# Mutating a minibinder against a Bordetella cupin domain

The target was a cupin domain from Bordetella trematum.

Target sequence: MPSTARAVYAAVNHFFLLADDGRVRALGARRAGFEGWVTGLKEAPDSAAVHGDVWERHTGGDELLTLLQGEIVLHWMDEAGAAGRQCLRAGESVIVPRGRWHRLEVTCPSQLFFATPSQGSELRRVEP

Starting minibinder: MTIEEKIKKFEDFSKDFKEKFKGVELLTLTELDEDDPNDVYHTLNINDFELDKKKIKKVTEKYGFKVLGIDLFPDYLNLPGPGISVAMKVKN

Predicted structure:
Amino acid sequence: MPSTARAVYAAVNHFFLLADDGRVRALGARRAGFEGWVTGLKEAPDSAAVHGDVWERHTGGDELLTLLQGEIVLHWMDEAGAAGRQCLRAGESVIVPRGRWHRLEVTCPSQLFFATPSQGSELRRVEP
Amino acid sequence: MTIEEKIKKFEDFSKDFKEKFKGVELLTLTELDEDDPNDVYHTLNINDFELDKKKIKKVTEKYGFKVLGIDLFPDYLNLPGPGISVAMKVKN
């Protein structure tokens, strides 16, 4: 049996689940049905690594997105047809409002941190 | 059922699921239940977010699992593609 050494996680290989009671768990896979928040660290060498052809929104709450390295463009749109873009560089964060469709375009190889509600994500492929 | 038997049942289900839903890639995980040391949670992550969630739930329940949740997961991770996550426990 291994000793009681403290675990050190490779952040890019885990989700960290933040429970309402303050517990944090590290998981190597997504877990459905979790009440709380999920965070992670994503390596994004290009737009394919962040599935840039898929719109995403979180109906359970806002998303915090922080860029640690690189450069990305966050594209957003609403149901009324308004759309926009926000460029993010290393050291910058954006709060994506609840329910806002967004997708990412990677313009320089990037590393990003995210925090979202665990439930309520909706996905839609970009249509021609 | 013992934890070992529950894990075996989930592994068998995962294989049969892949046969039924051809062309998908799966990532599976089993975790101890923090509230019940004699039980485990199972997670099936499926790399196709367009699959029919109702069909997935029915197949899972027919195999003898209680579905705890079905969620879509975003594209911010090292996992291939966006997809569907299904959490379950073996029915009592």

Every structure and binding effect described here was computed, not measured.

## Round 1: G69A/S85A

We began on neighboring binder strands. G69 only grazed target A32 and G33, while S85 rested on A32 and hydrogen-bonded to the backbone of R30 and A32.

The pair was predicted to strengthen binding and became the baseline. Both alanines packed on target A32, and binder L29, E31 and T43 gained contact with target R31. A snug nonpolar fit may have outweighed the lost hydrogen bonds, though neither mutation could be credited alone.

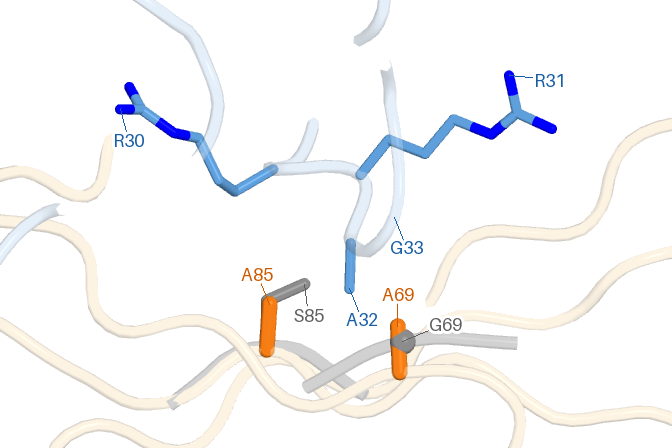
G69A/S85A beside target R30, R31, A32 and G33, with old side chains gray, new ones orange and target residues blue. Dashes in these pictures mark polar contacts in a single prediction; only those that persist from model to model count as bonds in the text.

## Round 2: Y41L/Y76P

Binder Y41, on a strand, lay against target R31 and hydrogen-bonded to the A32 backbone. Y76, in a loop, just brushed target F15 and K42.

These mutations were predicted to be tolerated, with no gain, so the baseline stayed. Leucine kept the R31 packing without the hydrogen bond, and proline was as peripheral as tyrosine. Neither aromatic ring seemed essential.

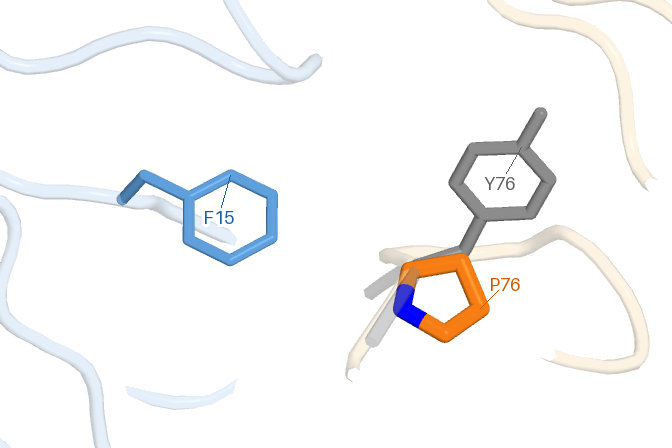
Y76P near target F15.

## Round 3: E34Q/D71L

Here two binder carboxylates were replaced. Loop residue E34 formed a salt bridge with target R23, and strand residue D71 touched target A32 and hydrogen-bonded to the G33 backbone.

Binding was predicted to weaken sharply. Q34 hydrogen-bonded to target R25 instead, L71 kept only the A32 packing, and binder E31 lost its salt bridges to target R25 and R31. Removing negative charge probably suited this arginine-rich surface poorly.

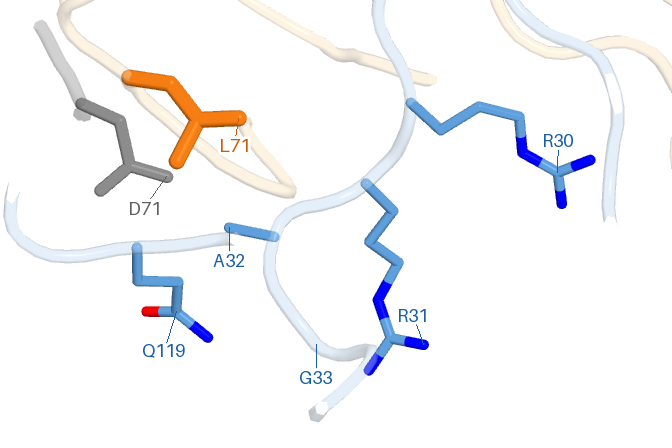
D71L among target R30, R31, A32, G33 and Q119.

## Round 4: F49I/P74F

Binder F49 reached from a loop onto target V54, L123 and R125. In another loop, P74 packed on target H51 and E56, its backbone hydrogen-bonding to H51.

This combination was predicted to be severely damaging. No reliable bound arrangement emerged, so there were no new contacts to explain it.

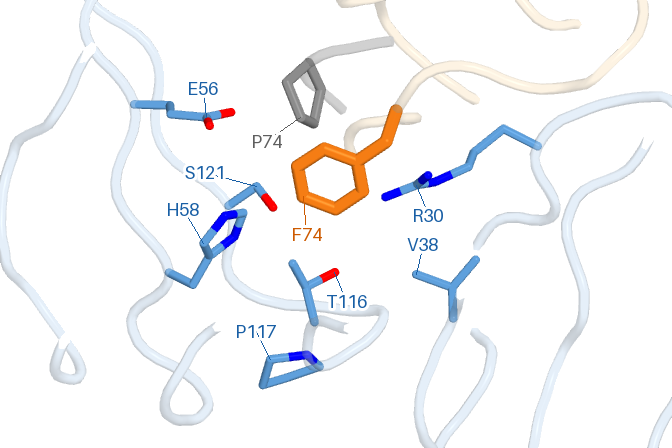
P74F, laid onto the baseline's pose, near target R30, E56, H58 and S121.

## Round 5: A69L/P74Q

Next came binder A69, which sat against target A32, together with P74, beside target H51 and E56.

The prediction was for much weaker binding. L69 reached target Q119 as well as A32, and Q74 kept the packing but lost the backbone hydrogen bond. Farther away, binder L29 left target L27 and R31, and binder E31 lost its bridge to R25. The added bulk may have pried the binder's strands from their seat.

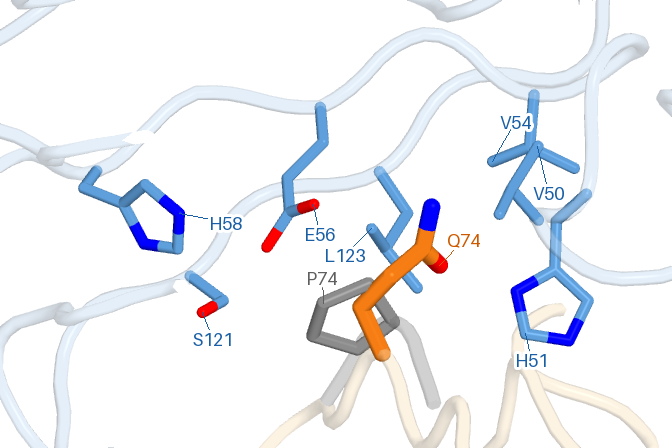
Position 74 in P74Q, with target H51, V54, E56 and L123.

## Round 6: D75N/A85V

Binder loop residue D75 touched target K42 and hydrogen-bonded to H51, while A85 packed on target A32.

Together the mutations were predicted to do heavy damage. N75 made only glancing contacts. V85 spread across target R30, R31 and A32, but binder L29 lost R31. Either the missing charge near the lysine or crowding by the branched valine could have been responsible.

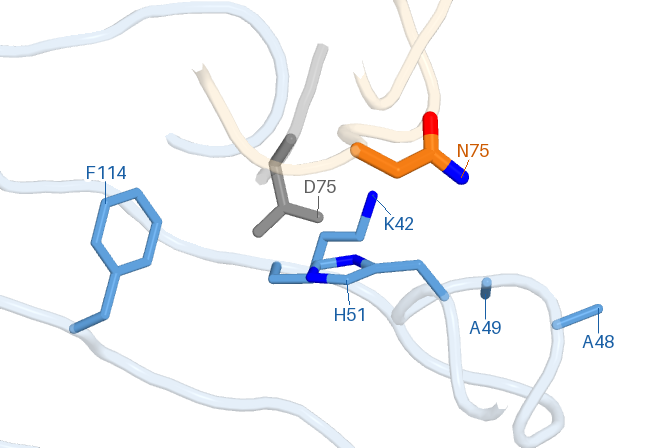
D75N near target K42, A49 and H51.

## Round 7: P74H/L77M

Both positions lay in one binder loop, P74 against target H51 and E56, and L77 against target N13, H14, F15 and G28.

A large loss of binding was predicted. H74 hydrogen-bonded to E56 and added packing on target V54 and L123, while M77 lost G28. Binder E31 also parted from target R25 and L27, suggesting that local gains came at a cost elsewhere.

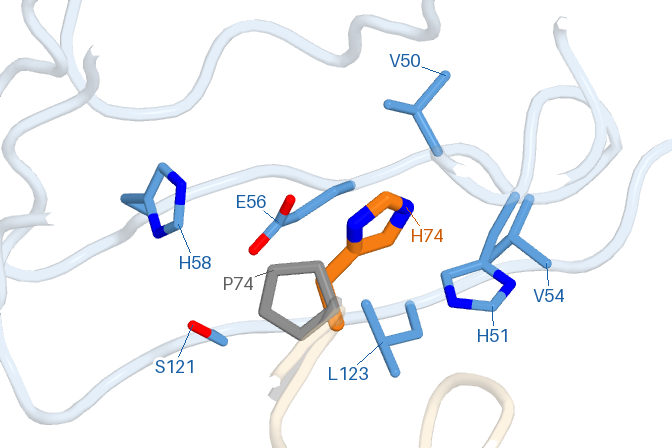
P74H with target H51, V54, E56 and L123.

## Round 8: L29Y/A69M

Binder L29, on the first strand, packed on target L27 and R31. A69 faced target A32.

Enlarging both was predicted to weaken binding greatly. Y29 traded target R31 for A29, and M69 extended to G33. The bridge from binder E34 to target R23 disappeared, as did binder T43's packing on R31. As in round 5, bulk at position 69 may have disturbed the fit.

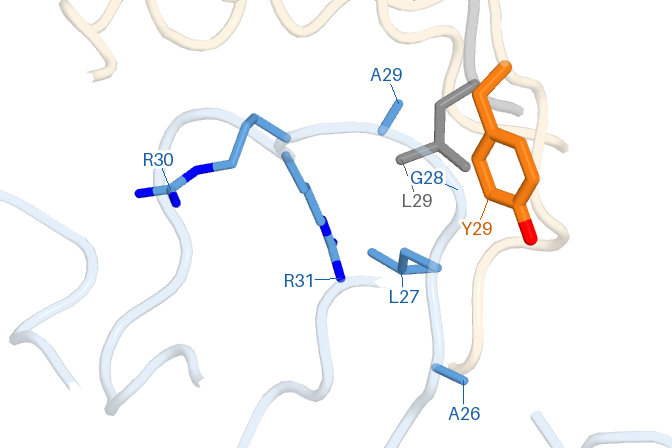
L29Y beside target L27, A29 and R31.

## Round 9: D71F/P74R

Binder D71 held the target's G33 backbone and touched A32, and P74 leaned on target H51 and E56.

This pair was predicted to be highly damaging. R74 formed a salt bridge with E56 and hydrogen bonds to target V54 and H102, but F71 lost G33 and lay on R31. The whole binder shifted, and its L27 and L29 lost their usual packing. An attractive salt bridge apparently could not pay for that displacement.

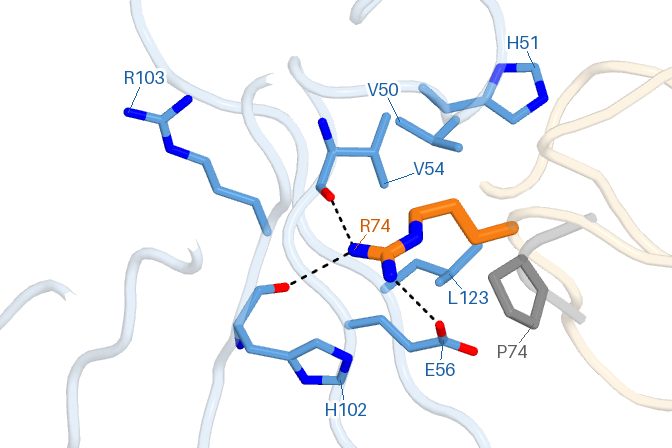
P74R among target H51, V54, E56 and H102.

## Round 10: F49Q/L77S

Two hydrophobic binder loop residues turned polar. F49 had covered target V54, L123 and R125, and L77 had covered target N13, H14, F15 and G28.

Predicted binding fell steeply. Q49 retained only L123, and S77 kept F15 while adding a backbone hydrogen bond to target K42. New backbone bonds nearby probably could not replace the lost nonpolar burial.

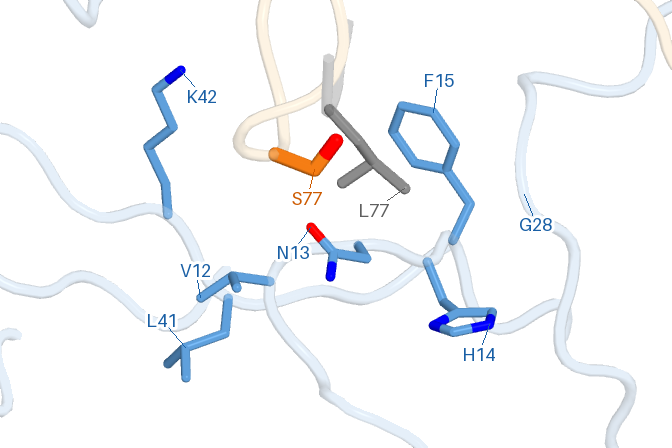
L77S near target N13, H14, F15, G28 and K42.

## Round 11: P74S/A87G

Binder P74 packed on target H51 and E56, with a backbone bond to H51. A87, on the last strand, touched target A32.

The combination was predicted to be advantageous and became the new baseline. S74 gave up proline's contacts and hydrogen-bonded to E56, while G87 scarcely met A32. Binder T43 gained a hydrogen bond to the target's A32 backbone, and A85 reached R30, although binder E31 and D71 lost some packing. Perhaps serine satisfied the glutamate without crowding, or glycine let the strands settle.

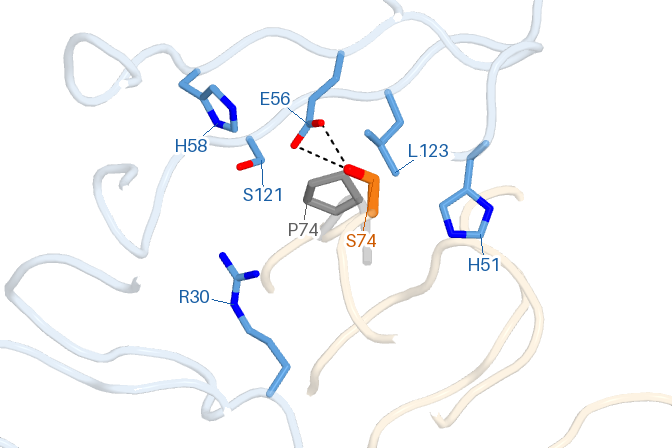
P74S with target R30, H51 and E56.

## Round 12: K53R/L72A

Binder K53, on a helix, had no lasting contact with the target. L72, on a strand, packed on target L123.

These mutations were predicted to weaken binding. R53 stayed clear of the target, A72 still touched L123, and binder A85 lost target R30. The likelier cause was that alanine covered the target's leucine less fully.

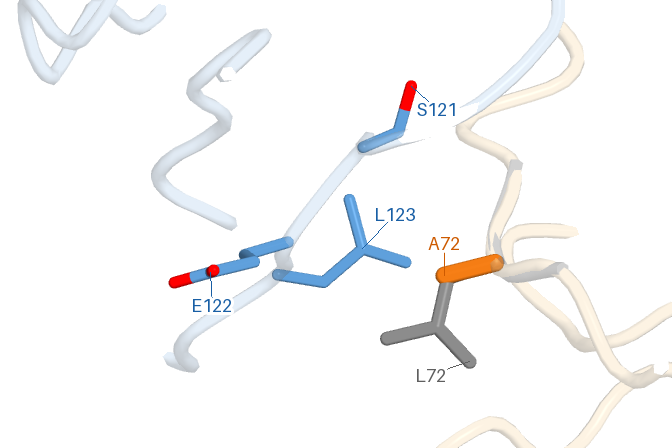
L72A beside target S121, E122 and L123.

## Round 13: F49D/A85W

We returned to binder F49, on target V54, L123 and R125, and A85, now on target R30 and A32.

The predicted damage was large. D49 formed a salt bridge with R125 but abandoned V54. W85 extended to target S118, while binder D71 lost its bond to G33 and binder N45 its packing on R30. Charge may have been a poor substitute for the ring, and tryptophan was probably too large.

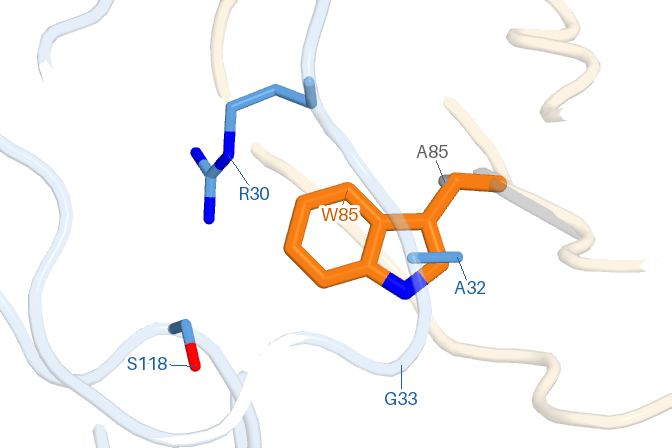
A85W against target R30, A32, G33 and S118.

## Round 14: F49I/L72A

Binder F49 and L72 both packed on target L123, with F49 also covering V54 and R125.

Weaker binding was predicted. I49 held only L123, and A72 touched L123 and S121, so thinner hydrophobic cover was a plausible cause. The loss resembled that of round 12, which shared L72A. This hinted that P74F drove much of the larger loss in round 4, although the baseline had since changed.

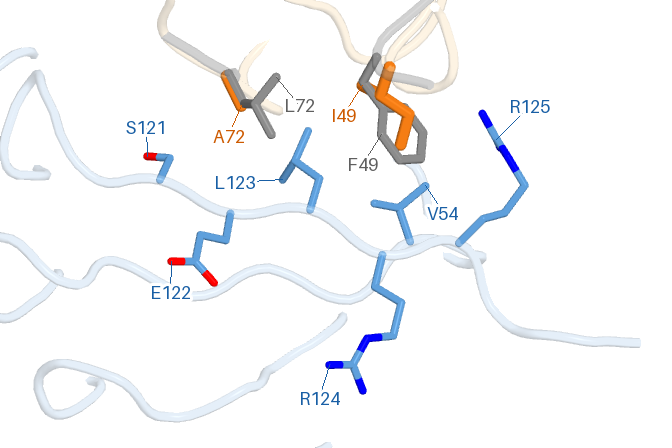
F49I/L72A around target V54, S121, L123 and R125.

## Round 15: T43S/N45K

These residues shared a binder strand. T43 packed on target R31 and A32 and hydrogen-bonded to the A32 backbone. N45 both packed on target R30 and bonded to its backbone.

The pair was predicted to weaken binding severely. S43 made only faint contact, and K45 had no stable partner. Losing the backbone bonds probably loosened the grip, and nearby target arginines may have repelled the lysine.

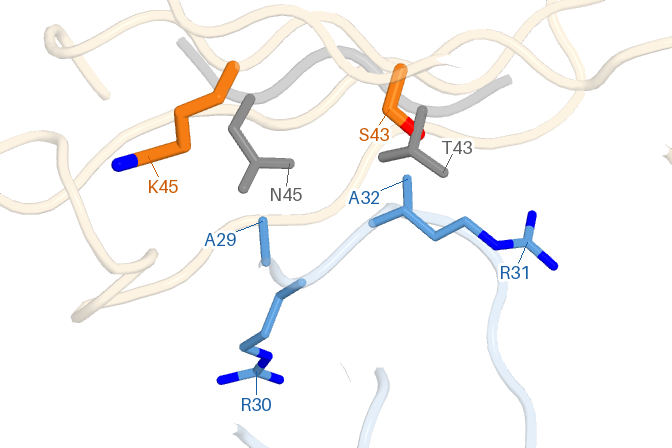
T43S/N45K along target A29, R30, R31 and A32.

## Round 16: F49Y/D71F

Binder F49 lay on target V54, L123 and R125, while D71 bonded to the target's G33 backbone and touched Q119.

These mutations were predicted to be very damaging. Y49 lost R125, F71 packed on target R30, A32 and G120, and binder E34 lost its bridge to R23. Every hydrophobic replacement of D71 had forfeited the G33 bond, a likely contributor, though none came alone.

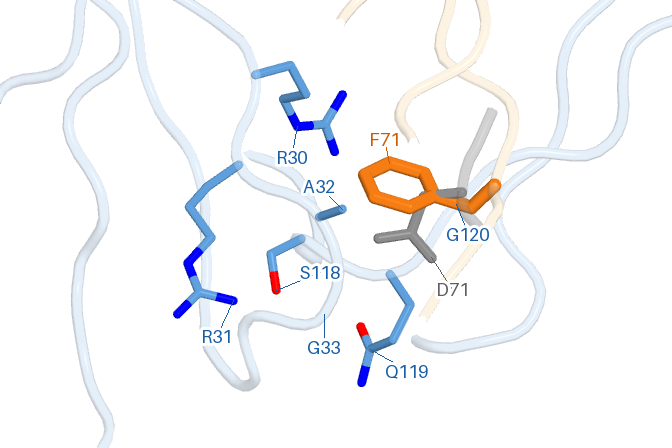
D71F among target R30, A32, G33, Q119 and G120.

## Round 17: L29F/A69G

Binder L29 rested on target L27 and R31, and A69 on target A32.

Binding was predicted to weaken substantially. F29 touched only target A29, and G69 hardly reached A32 or G33. Binder E31 lost its bridge to target R25, and binder T43 its packing on R31. Both aromatics tried at position 29 had lost R31, suggesting that leucine fitted better, and the missing methyl at 69 may have added to the cost.

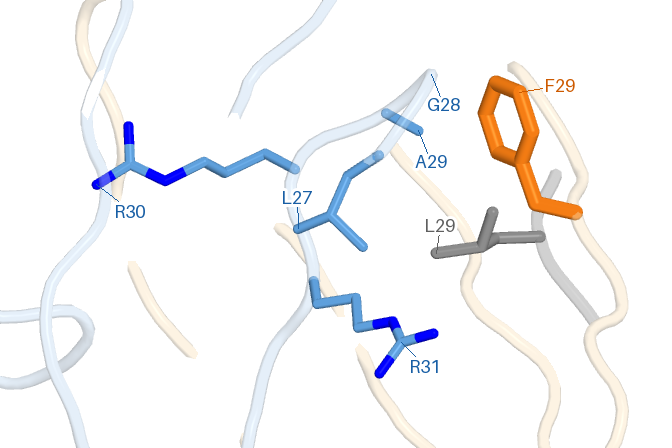
L29F near target L27, A29 and R31.

## Round 18: S74N/Y76N

In the binder's loop, S74 hydrogen-bonded to target E56, and Y76 merely skimmed target K42.

The two asparagines were predicted to leave binding about unchanged, and the baseline was kept. N74 preserved the E56 bond and added a backbone bond to target H51. N76 packed on target R30 and bonded to its backbone, while binder N45 and A85 lost their R30 packing. Gains and losses may simply have balanced.

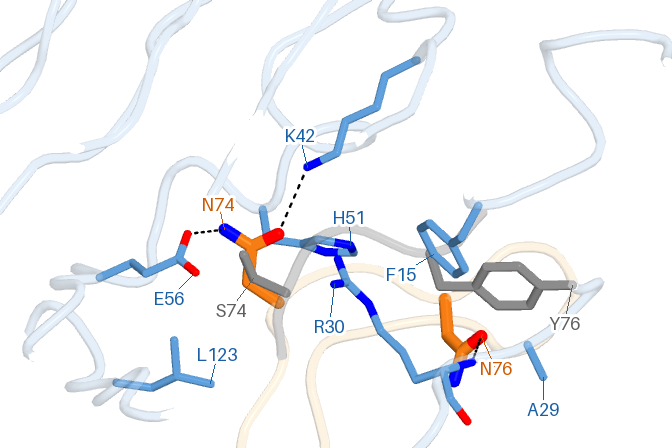
S74N/Y76N with target R30, K42, H51 and E56.

## What this target wants from a binder

The best design came from round 11 and carried G69A/P74S/S85A/A87G. It was predicted to bind far better than the starting design, with a confidently modelled interface.

Final minibinder: MTIEEKIKKFEDFSKDFKEKFKGVELLTLTELDEDDPNDVYHTLNINDFELDKKKIKKVTEKYGFKVLAIDLFSDYLNLPGPGIAVGMKVKN

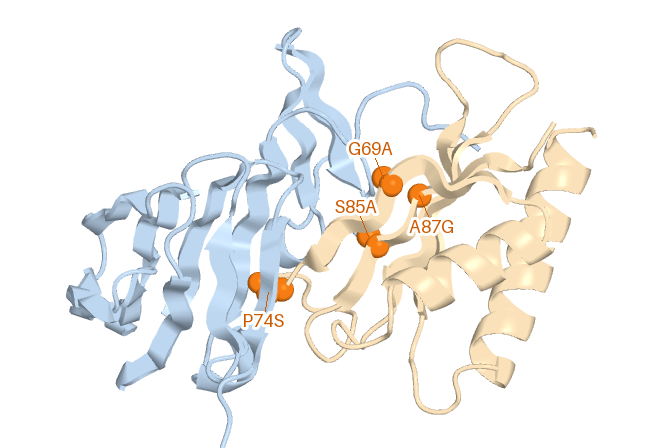
The final complex, with the target pale blue, the binder pale orange and side chains that differ from the start as orange spheres.

Because mutations came in pairs, the preferences at single positions remained inferences. Around the target's R30–G33 loop, the predictions favored small binder residues: alanine at 69 and 85, and glycine at 87. They also favored keeping binder T43, N45 and D71 to hydrogen-bond with that loop's backbone.

Elsewhere, the predictions favored leucine at binder 29 against target L27 and R31, and binder F49 and L72 over the patch around target L123. The acidic binder residues E31, E34 and E50 paired with target arginines R23, R25, R31 and R125. Opposite target E56, a short hydrogen-bonding side chain such as serine or asparagine suited binder 74, while binder 41 and 76 appeared permissive.

The predictions argued against bulk at binder 69, 74 and 85, aromatics at 29, hydrophobic residues at 71 and polar replacements for F49. Above all, they favored preserving the fit along the target's R30–G33 loop over adding contacts that disturbed it.